# A minibinder against a putative metal-dependent hydrolase

The target, a putative metal-dependent hydrolase from a Saprospiraceae bacterium: MSDKKIQIENLRFPVGRFAPKDHYSEASRKADIASLESLPGQLNEILSKLSTKQIDTPYREGGWTVRQLIHHIADSHMNSFIRFKLALTENNPVIKPYKQDDWVQMKESMEMPYEVSLKIIEGVHARLVKTIKDMSAEDFNRTLRHPEWKRDLTLDLMLALYGWHSRHHFAHITSLVEREG

The starting binder, 71 residues long: MSEIEKLENFSFEEFNDFEYEFQKRKGGAVFPFDYNGFSAAVQEKLPDVSEDEAFDVFLALWDKFEDRLYQ

Computed backbone of the complex, before any changes:
């Protein structure tokens, strides 16, 4: 792979691509829960240090602005929280996928202050973490059906995915700050 | 059409299905669009395609379908 392609990959996936496993240990679950717990405070701290110009800067060439990214995290993690509740209260429910690019290109997501979505993230993460901490060992084997992927996803995998997703998008912001110095 | 061009022209469903059956045989077909699964499927089905070529194709398909991944 060329050096340019490696640089683009690192900008897109600063903590690496999500690497799914068949099984997750208690230690792995604790680490992912910790990532979810940490994200609202991490975002509060780093965003408070950014200018309006930086907030409206794409986190990479061809990427979303930081403003769009924060609204995306709120949208994505609201959907994740709902999907957890569906899978915990229904047998293998079919979830509704959403078009994340179309969502962040809405005028609302391009213009609203990021602080509005940061409040959503704070509330959603508090409730999501409580929900996950209350799950029994058996609950992690419960599934939801992703209709476009035609796959059943365990809640075990969902926790790992959103632990990674939290670290992934936080790293987009820290990487931008480091490059701009 | 070359093997690489055929891969690059995958629909979303073809991309999703291409690695799923390989991962399913290995007992780990739980998440789509994993490069390890894609690369393994290419190496099995199209052994003349190099790992660098497989990675380039994966990135092209990823860019094409990014909006449908992780949603």
């Amino acid at each position: 792979m060329s050096d340019k392609k490696i640089q683009i990959e690192n900008l897109r996936f600063p903590v690496g691509r999500f690497a799914p496993k068949d099984h997750y240990s208690e230690a792995s679950r604790k680490a992912d829960i910790a990532s979810l717990e940490s994200l609202p405070g991490q975002l509060n701290e780093i965003l408070s240090k950014l200018s309006t110009k930086q907030i409206d800067t794409p986190y990479r060439e061809g990427g979303w602005t930081v403003r769009q990214l924060i609204h995306h995290i709120a949208d994505s993690h609201m959907n994740s929280f709902i999907r957890f509740k569906l899978a915990l209260t229904e047998n293998n429910p079919v979830i509704k996928p959403y078009k994340q690019d179309d969502w962040v290109q809405m005028k609302e997501s391009m213009e609203m202050p990021y602080e509005v979505s940061l409040k959503i993230i704070e509330g959603v993460h508090a409730r999501l973490v409580k929900t996950i901490k209350d799950m029994s060992a058996e609950d992690f084997n419960r599934t939801l059906r992703h209709p476009e992927w035609k796959r059943d996803l365990t809640l075990d995998l969902m926790l790992a995915l959103y632990g990674w997703h939290s670290r992934h998008h936080f790293a987009h912001i820290t990487s931008l700050v480091e490059r701009e110095g | 059409m070359s093997e690489i061009e055929k891969l690059e022209n995958f629909s979303f469903e073809e991309f999703n299905d291409f690695e799923y059956e390989f991962q399913k045989r290995k007992g780990g077909a739980v998440f789509p669009f994993d490069y390890n699964g894609f690369s393994a499927a290419v190496q099995e089905k199209l052994p003349d395609v190099s790992e660098d070529e497989a990675f380039d194709v994966f990135l092209a398909l990823w860019d094409k379908f990014e909006d449908r991944l992780y949603q």

The site centers on the target's Glu148 to Arg151, met by the binder's second helix, the following loop and the C-terminal end. That loop also covers the target's Phe18, Pro20, Leu157 and Leu161, while the fourth helix faces its Lys5, Arg12 and Arg17.

All structures and binding outcomes here are predictions, with no experimental measurements behind them. Each variant is compared with the reference, the best design so far, initially the starting binder.

## Around the target's Arg151

The first variant changes tyrosine 20 to leucine and tyrosine 35 to leucine. Tyr20 rests against the target's Arg151; Tyr35 has no steady partner. The pair is predicted to be favorable for binding and becomes the reference. Leu20 touches both Lys150 and Arg151 of the target, and the binder's Asp17 and Gln23 gain polar contacts with them. Leucine may suit the aliphatic stems of these basic residues, though Leu35 could contribute without touching the target.

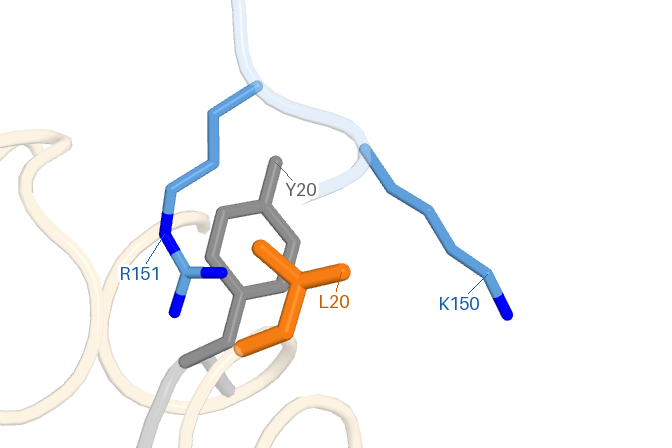
Tyrosine 20 to leucine beside the target's Lys150 and Arg151, with the old side chain gray, the new orange and the target blue. Only one of the repeated predictions is pictured each time, with dashes for its possible hydrogen bonds; only those that persist from model to model count as bonds in the text.

Proline 32 to isoleucine comes with tyrosine 70 to histidine. Pro32 lies against the target's Trp149 and Arg151, and Tyr70 against its Trp164. These substitutions are expected to weaken binding greatly. No reliable bound arrangement emerges, though loss of proline's backbone restraint is a possible cause.

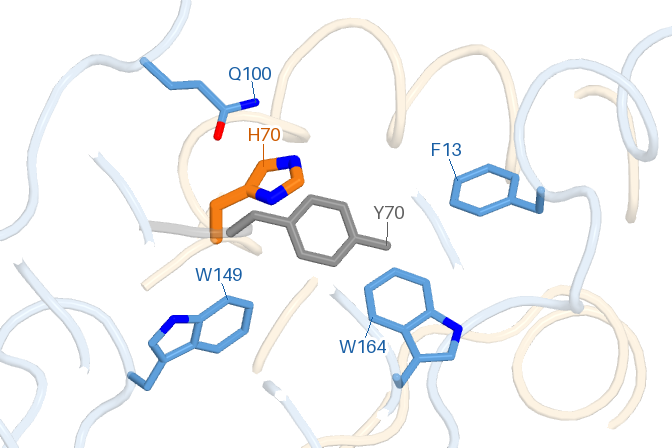
Tyrosine 70 to histidine near the target's Phe13, Trp149 and Trp164.

Another variant takes glutamate 19 to glutamine and leucine 69 to tyrosine. Glu19 forms a salt bridge with the target's Arg151; Leu69 grazes its Trp149. The computed result is much weaker binding. The binder's placement is uncertain, so lost charge and added bulk cannot be told apart.

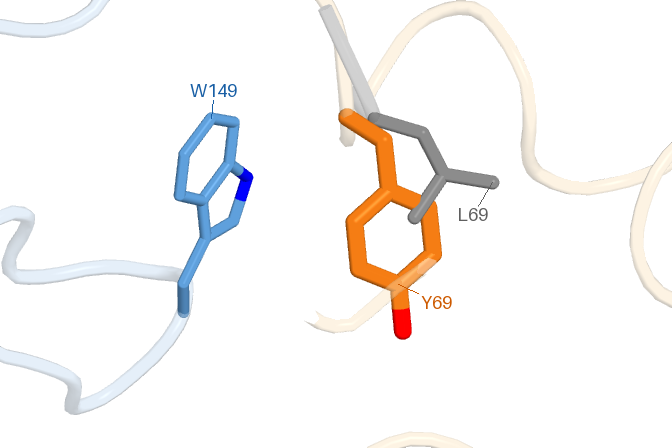
Leucine 69 to tyrosine beside the target's Trp149.

Glutamine 23 to glutamate accompanies proline 32 to valine. Gln23 hydrogen-bonds to the target's Arg151, which Pro32 touches along with Trp149. The combination is predicted to be strongly unfavorable, with no dependable docking. An acid near arginine looks reasonable, so suspicion again falls on replacing proline, without proof.

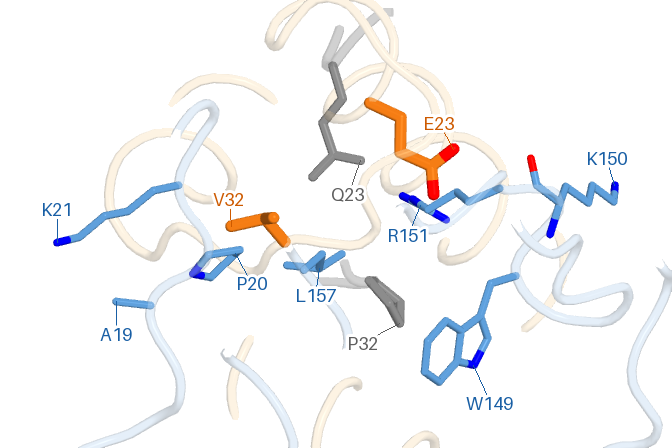
Proline 32 to valine and glutamine 23 to glutamate, overlaid on the reference pose near the target's Trp149 and Arg151.

## The hydrophobic patch and the binder's tail

Phenylalanine 31 to leucine is paired with tyrosine 70 to leucine. Phe31 covers the target's Phe18, Pro20, Trp149 and Leu161; Tyr70 touches its Trp164. Binding is expected to stay about the same, and the reference is kept. Leu31 shifts toward the target's Pro20, Lys21 and Asp22, the binder's Pro32 picks up the target's Leu153 and Leu157, and Leu70 retains Trp164. Repacking seems to compensate for the missing rings.

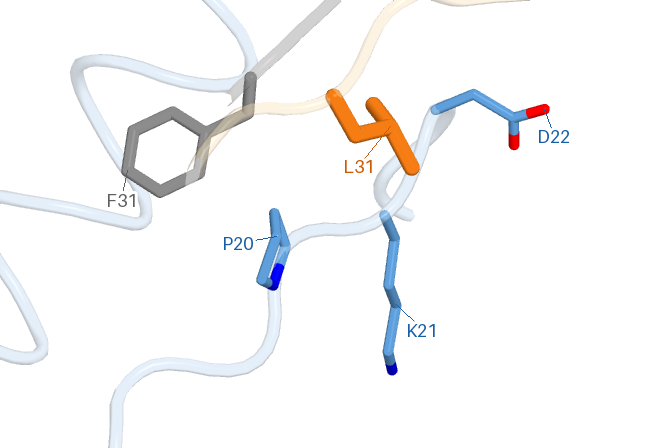
Phenylalanine 31 to leucine by the target's Pro20, Lys21 and Asp22, with the reference overlaid on the variant's pose.

Next come phenylalanine 12 to isoleucine, glutamine 23 to tyrosine and tyrosine 70 to phenylalanine. The original residues contact the target's Glu148, Arg151 and Trp164, respectively. Calculation gives weaker binding and no trustworthy pose. Since position 70 accepts leucine in the preceding variant, the other substitutions are likelier causes.

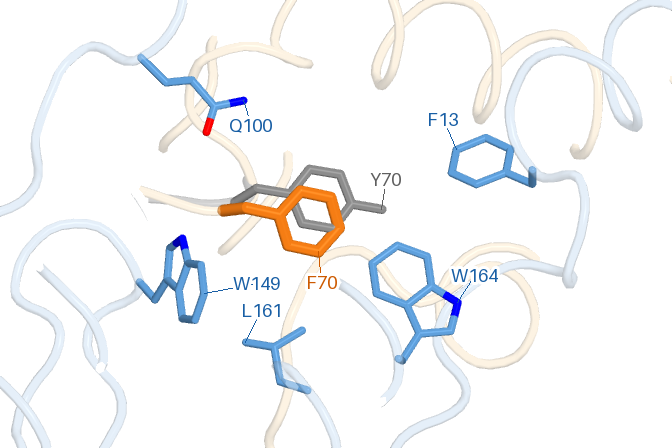
Tyrosine 70 to phenylalanine near the target's Trp149, Leu161 and Trp164.

A broader variant combines aspartate 34 to phenylalanine, aspartate 52 to proline, phenylalanine 58 to leucine and glutamine 71 to methionine. Asp34 touches the target's Pro20 and Phe58 its Arg17, while Asp52 has no regular partner. Gln71 lies against the target's Pro97 and Tyr98 and hydrogen-bonds to its Arg83, Tyr98 and His146. The set is predicted to be highly unfavorable, leaving the complex ill defined. Methionine lacks glutamine's hydrogen-bonding amide, and proline may disturb the helix, but neither is tested alone.

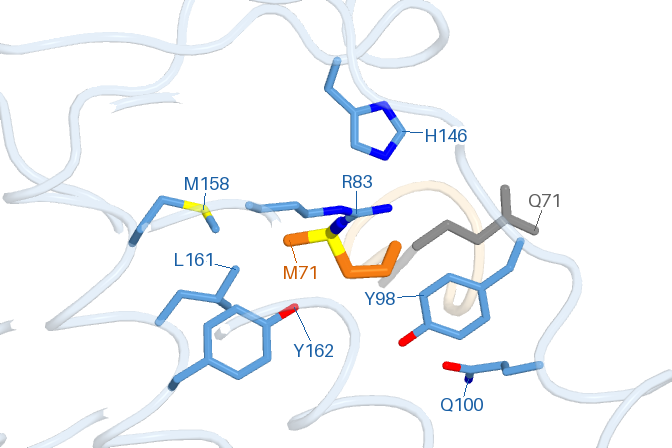
Glutamine 71 to methionine among the target's Arg83, Tyr98 and His146.

## Around the target's Trp149

Phenylalanine 12 to histidine, asparagine 16 to glutamine and phenylalanine 31 to tryptophan are made together. Phe12 touches the target's Glu148, and Phe31 its hydrophobic patch. Asn16 hydrogen-bonds to the target's Arg151 and the backbone of Glu148 and Trp149. The trio is expected to weaken binding sharply. No convincing complex forms; a longer amide might misalign those bonds, or tryptophan crowd the patch.

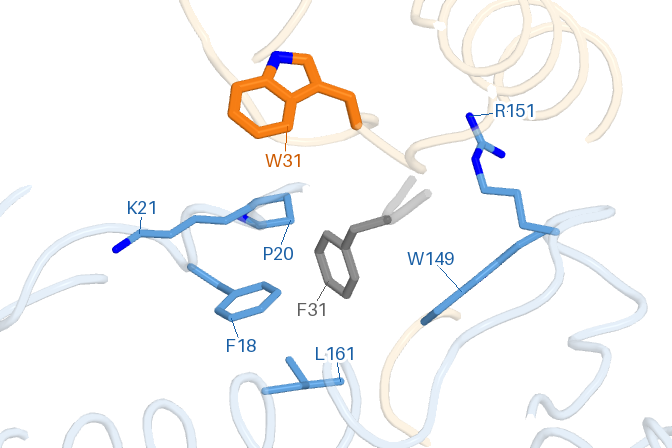
Phenylalanine 31 to tryptophan, overlaid on the reference pose near the target's Phe18, Pro20 and Trp149.

Asparagine 16 to aspartate joins proline 32 to lysine, aspartate 34 to tyrosine and leucine 59 to phenylalanine. Asn16 and Pro32 both meet the target's Trp149 and Arg151, Asp34 its Pro20, and Leu59 brushes its Glu9 and Arg17. Computed binding is far weaker, with the pose unresolved. Aspartate cannot donate asparagine's hydrogen bonds, and lysine could repel Arg151; either might matter.

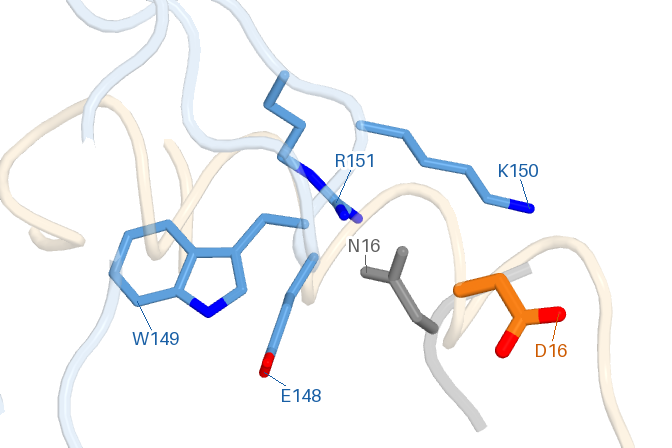
Asparagine 16 to aspartate, overlaid on the reference pose beside the target's Glu148, Trp149 and Arg151.

## The charged face near the target's Arg12

This variant has glutamate 19 to leucine, glutamate 66 to leucine and aspartate 67 to glutamine. The glutamates pair with the target's Arg151 and Arg12, respectively. Asp67 hydrogen-bonds to the backbone of the target's Gln100 and Asp101, despite the latter's like charge. The changes are predicted to be very unfavorable, and docking is unreliable. Stripping several acids from a binder facing arginines may outweigh any relief of repulsion.

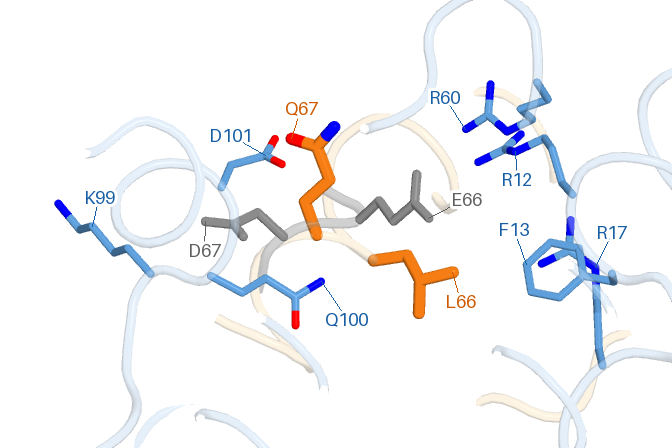
Aspartate 67 to glutamine and glutamate 66 to leucine, overlaid on the reference pose near the target's Arg12, Gln100 and Asp101.

Phenylalanine 31 to leucine returns, with leucine 59 to methionine and tryptophan 62 to glutamate. Phe31 sits on the hydrophobic patch, Leu59 skims the target's Glu9 and Arg17, and Trp62 lies against its Phe13 and Arg17. This set is expected to improve binding and becomes the reference. Glu62 forms salt bridges with the target's Arg12 and Arg17, Leu31 reaches its Leu153 and Leu157, and Met59 remains marginal. Because Leu31 earlier belongs to a neutral variant, charge pairing is the likelier benefit, though it is not isolated.

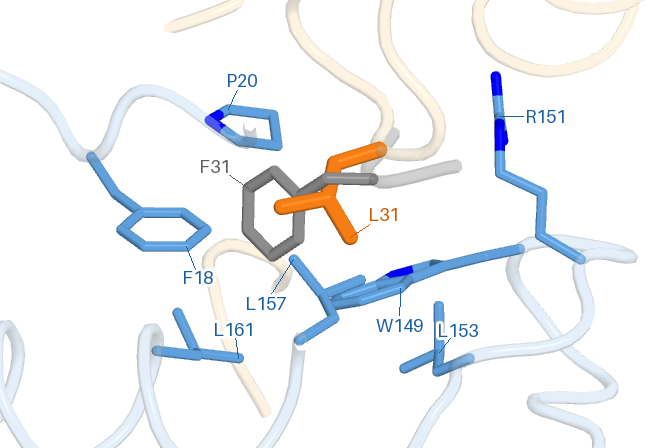
Phenylalanine 31 to leucine among the target's Phe18, Pro20, Trp149, Leu153 and Leu157.

## The binder's second and third helices

Glutamate 13 to aspartate is combined with glutamate 19 to threonine. Glu13 pairs with the target's Lys150, while Glu19 now only grazes its Arg151. Computed binding is tighter, making this the reference. Asp13 loses the salt bridge, but Thr19 hydrogen-bonds to Arg151, and the binder's Phe33 settles against the target's Trp149 and Leu161. Shorter side chains may let the neighboring loop seat better.

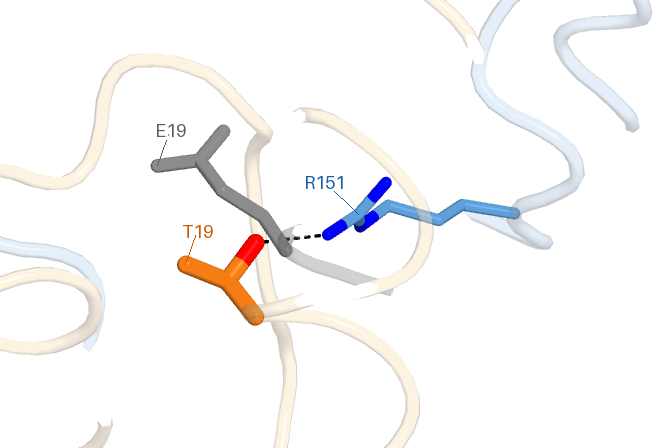
Glutamate 19 to threonine beside the target's Arg151.

Phenylalanine 12 to leucine comes with leucine 35 to valine. Phe12 lightly touches the target's Glu148 and Trp149; Leu35 now rests on its Arg17. The pair is predicted to be strongly unfavorable. Val35 keeps its contact, but Leu12 has no steady partner, and the binder's Asn16 loses its hydrogen bonds to the target's Trp149 and Arg151, bonding to Glu148 instead. Phe12 may help position Asn16, although valine could also unsettle the fold.

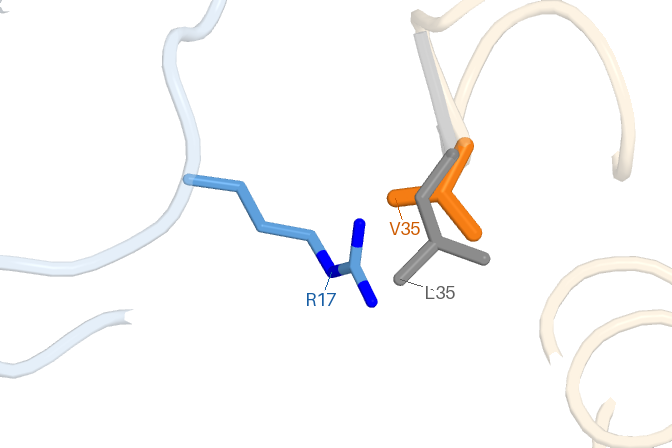
Leucine 35 to valine beside the target's Arg17.

Threonine 19 to leucine and leucine 20 to lysine both replace residues contacting the target's Arg151. They are expected to leave binding roughly as is, so the reference stands. Leu19 loses the hydrogen bond, and the binder's Asp17 its salt bridge. Lys20 still lies along Arg151 and hydrogen-bonds to the backbone of the target's Lys150, perhaps offsetting those losses.

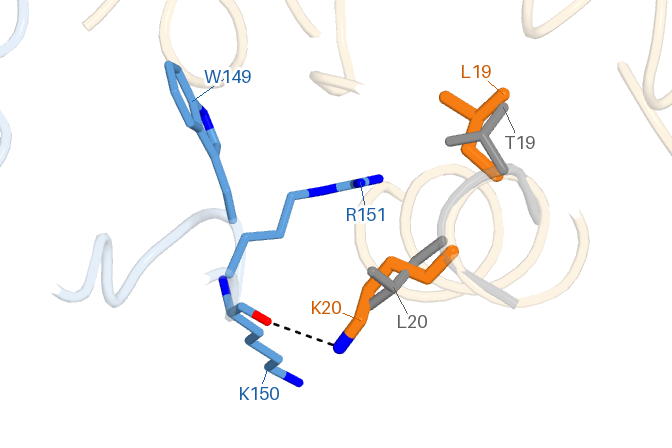
Leucine 20 to lysine and threonine 19 to leucine near the target's Lys150 and Arg151.

## The rim and the target's first helix

Aspartate 17 to asparagine, glycine 28 to valine, phenylalanine 55 to tyrosine and leucine 69 to methionine make up another variant. Asp17 pairs with the target's Lys150, and the Gly28 backbone bonds to its Asp22. Phe55 touches the target's Met1 and Glu9; Leu69 grazes its Trp149. The computation gives tighter binding, and all are carried forward. Tyr55 adds a hydrogen bond to Glu9 and contact with the target's Lys5, while Val28 leans on Asp22. These gains plausibly outweigh the salt bridge lost with Asn17; Met69 stays peripheral.

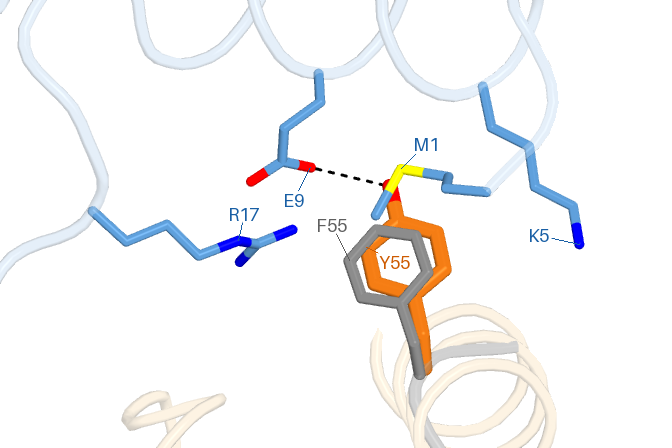
Phenylalanine 55 to tyrosine near the target's Met1, Lys5 and Glu9.

## What the target asks of a binder

That variant is the best overall, with a confidently modelled interface and much better predicted binding than the start: MSEIEKLENFSFDEFNNFTLEFQKRKGVAVLPFDLNGFSAAVQEKLPDVSEDEAYDVFMALEDKFEDRMYQ

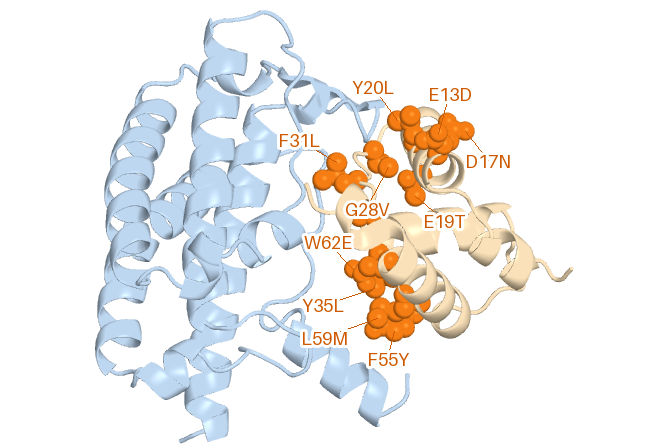
The final complex, with the target pale blue, the binder pale orange and side chains that differ from the start as orange spheres.

The predictions favor a nonpolar binder loop, Leu31, Pro32 and Phe33, over the target's Phe18, Pro20, Trp149, Leu157 and Leu161. Beside it, Asn16 supplies a short amide for the target's Trp149 backbone and Arg151. Positions 19 and 20 allow some variety, with threonine and leucine both meeting Arg151.

Elsewhere they favor complementary polar groups: Asp56 for the target's Lys5, Glu62 for its Arg12 and Arg17, Arg68 for its Glu148, and the Tyr55 hydroxyl for its Glu9. Gln71 holds the tail against the target's Arg83 and His146. Salt bridges to the target's Lys150 appear dispensable.

The changes to avoid are replacing the binder's Phe12, Asn16 or Pro32, putting an aromatic ring at 34, and removing the acids at 66 and 67 together. Every variant doing so is predicted to bind worse, though each carries other substitutions, so these cautions remain inferences.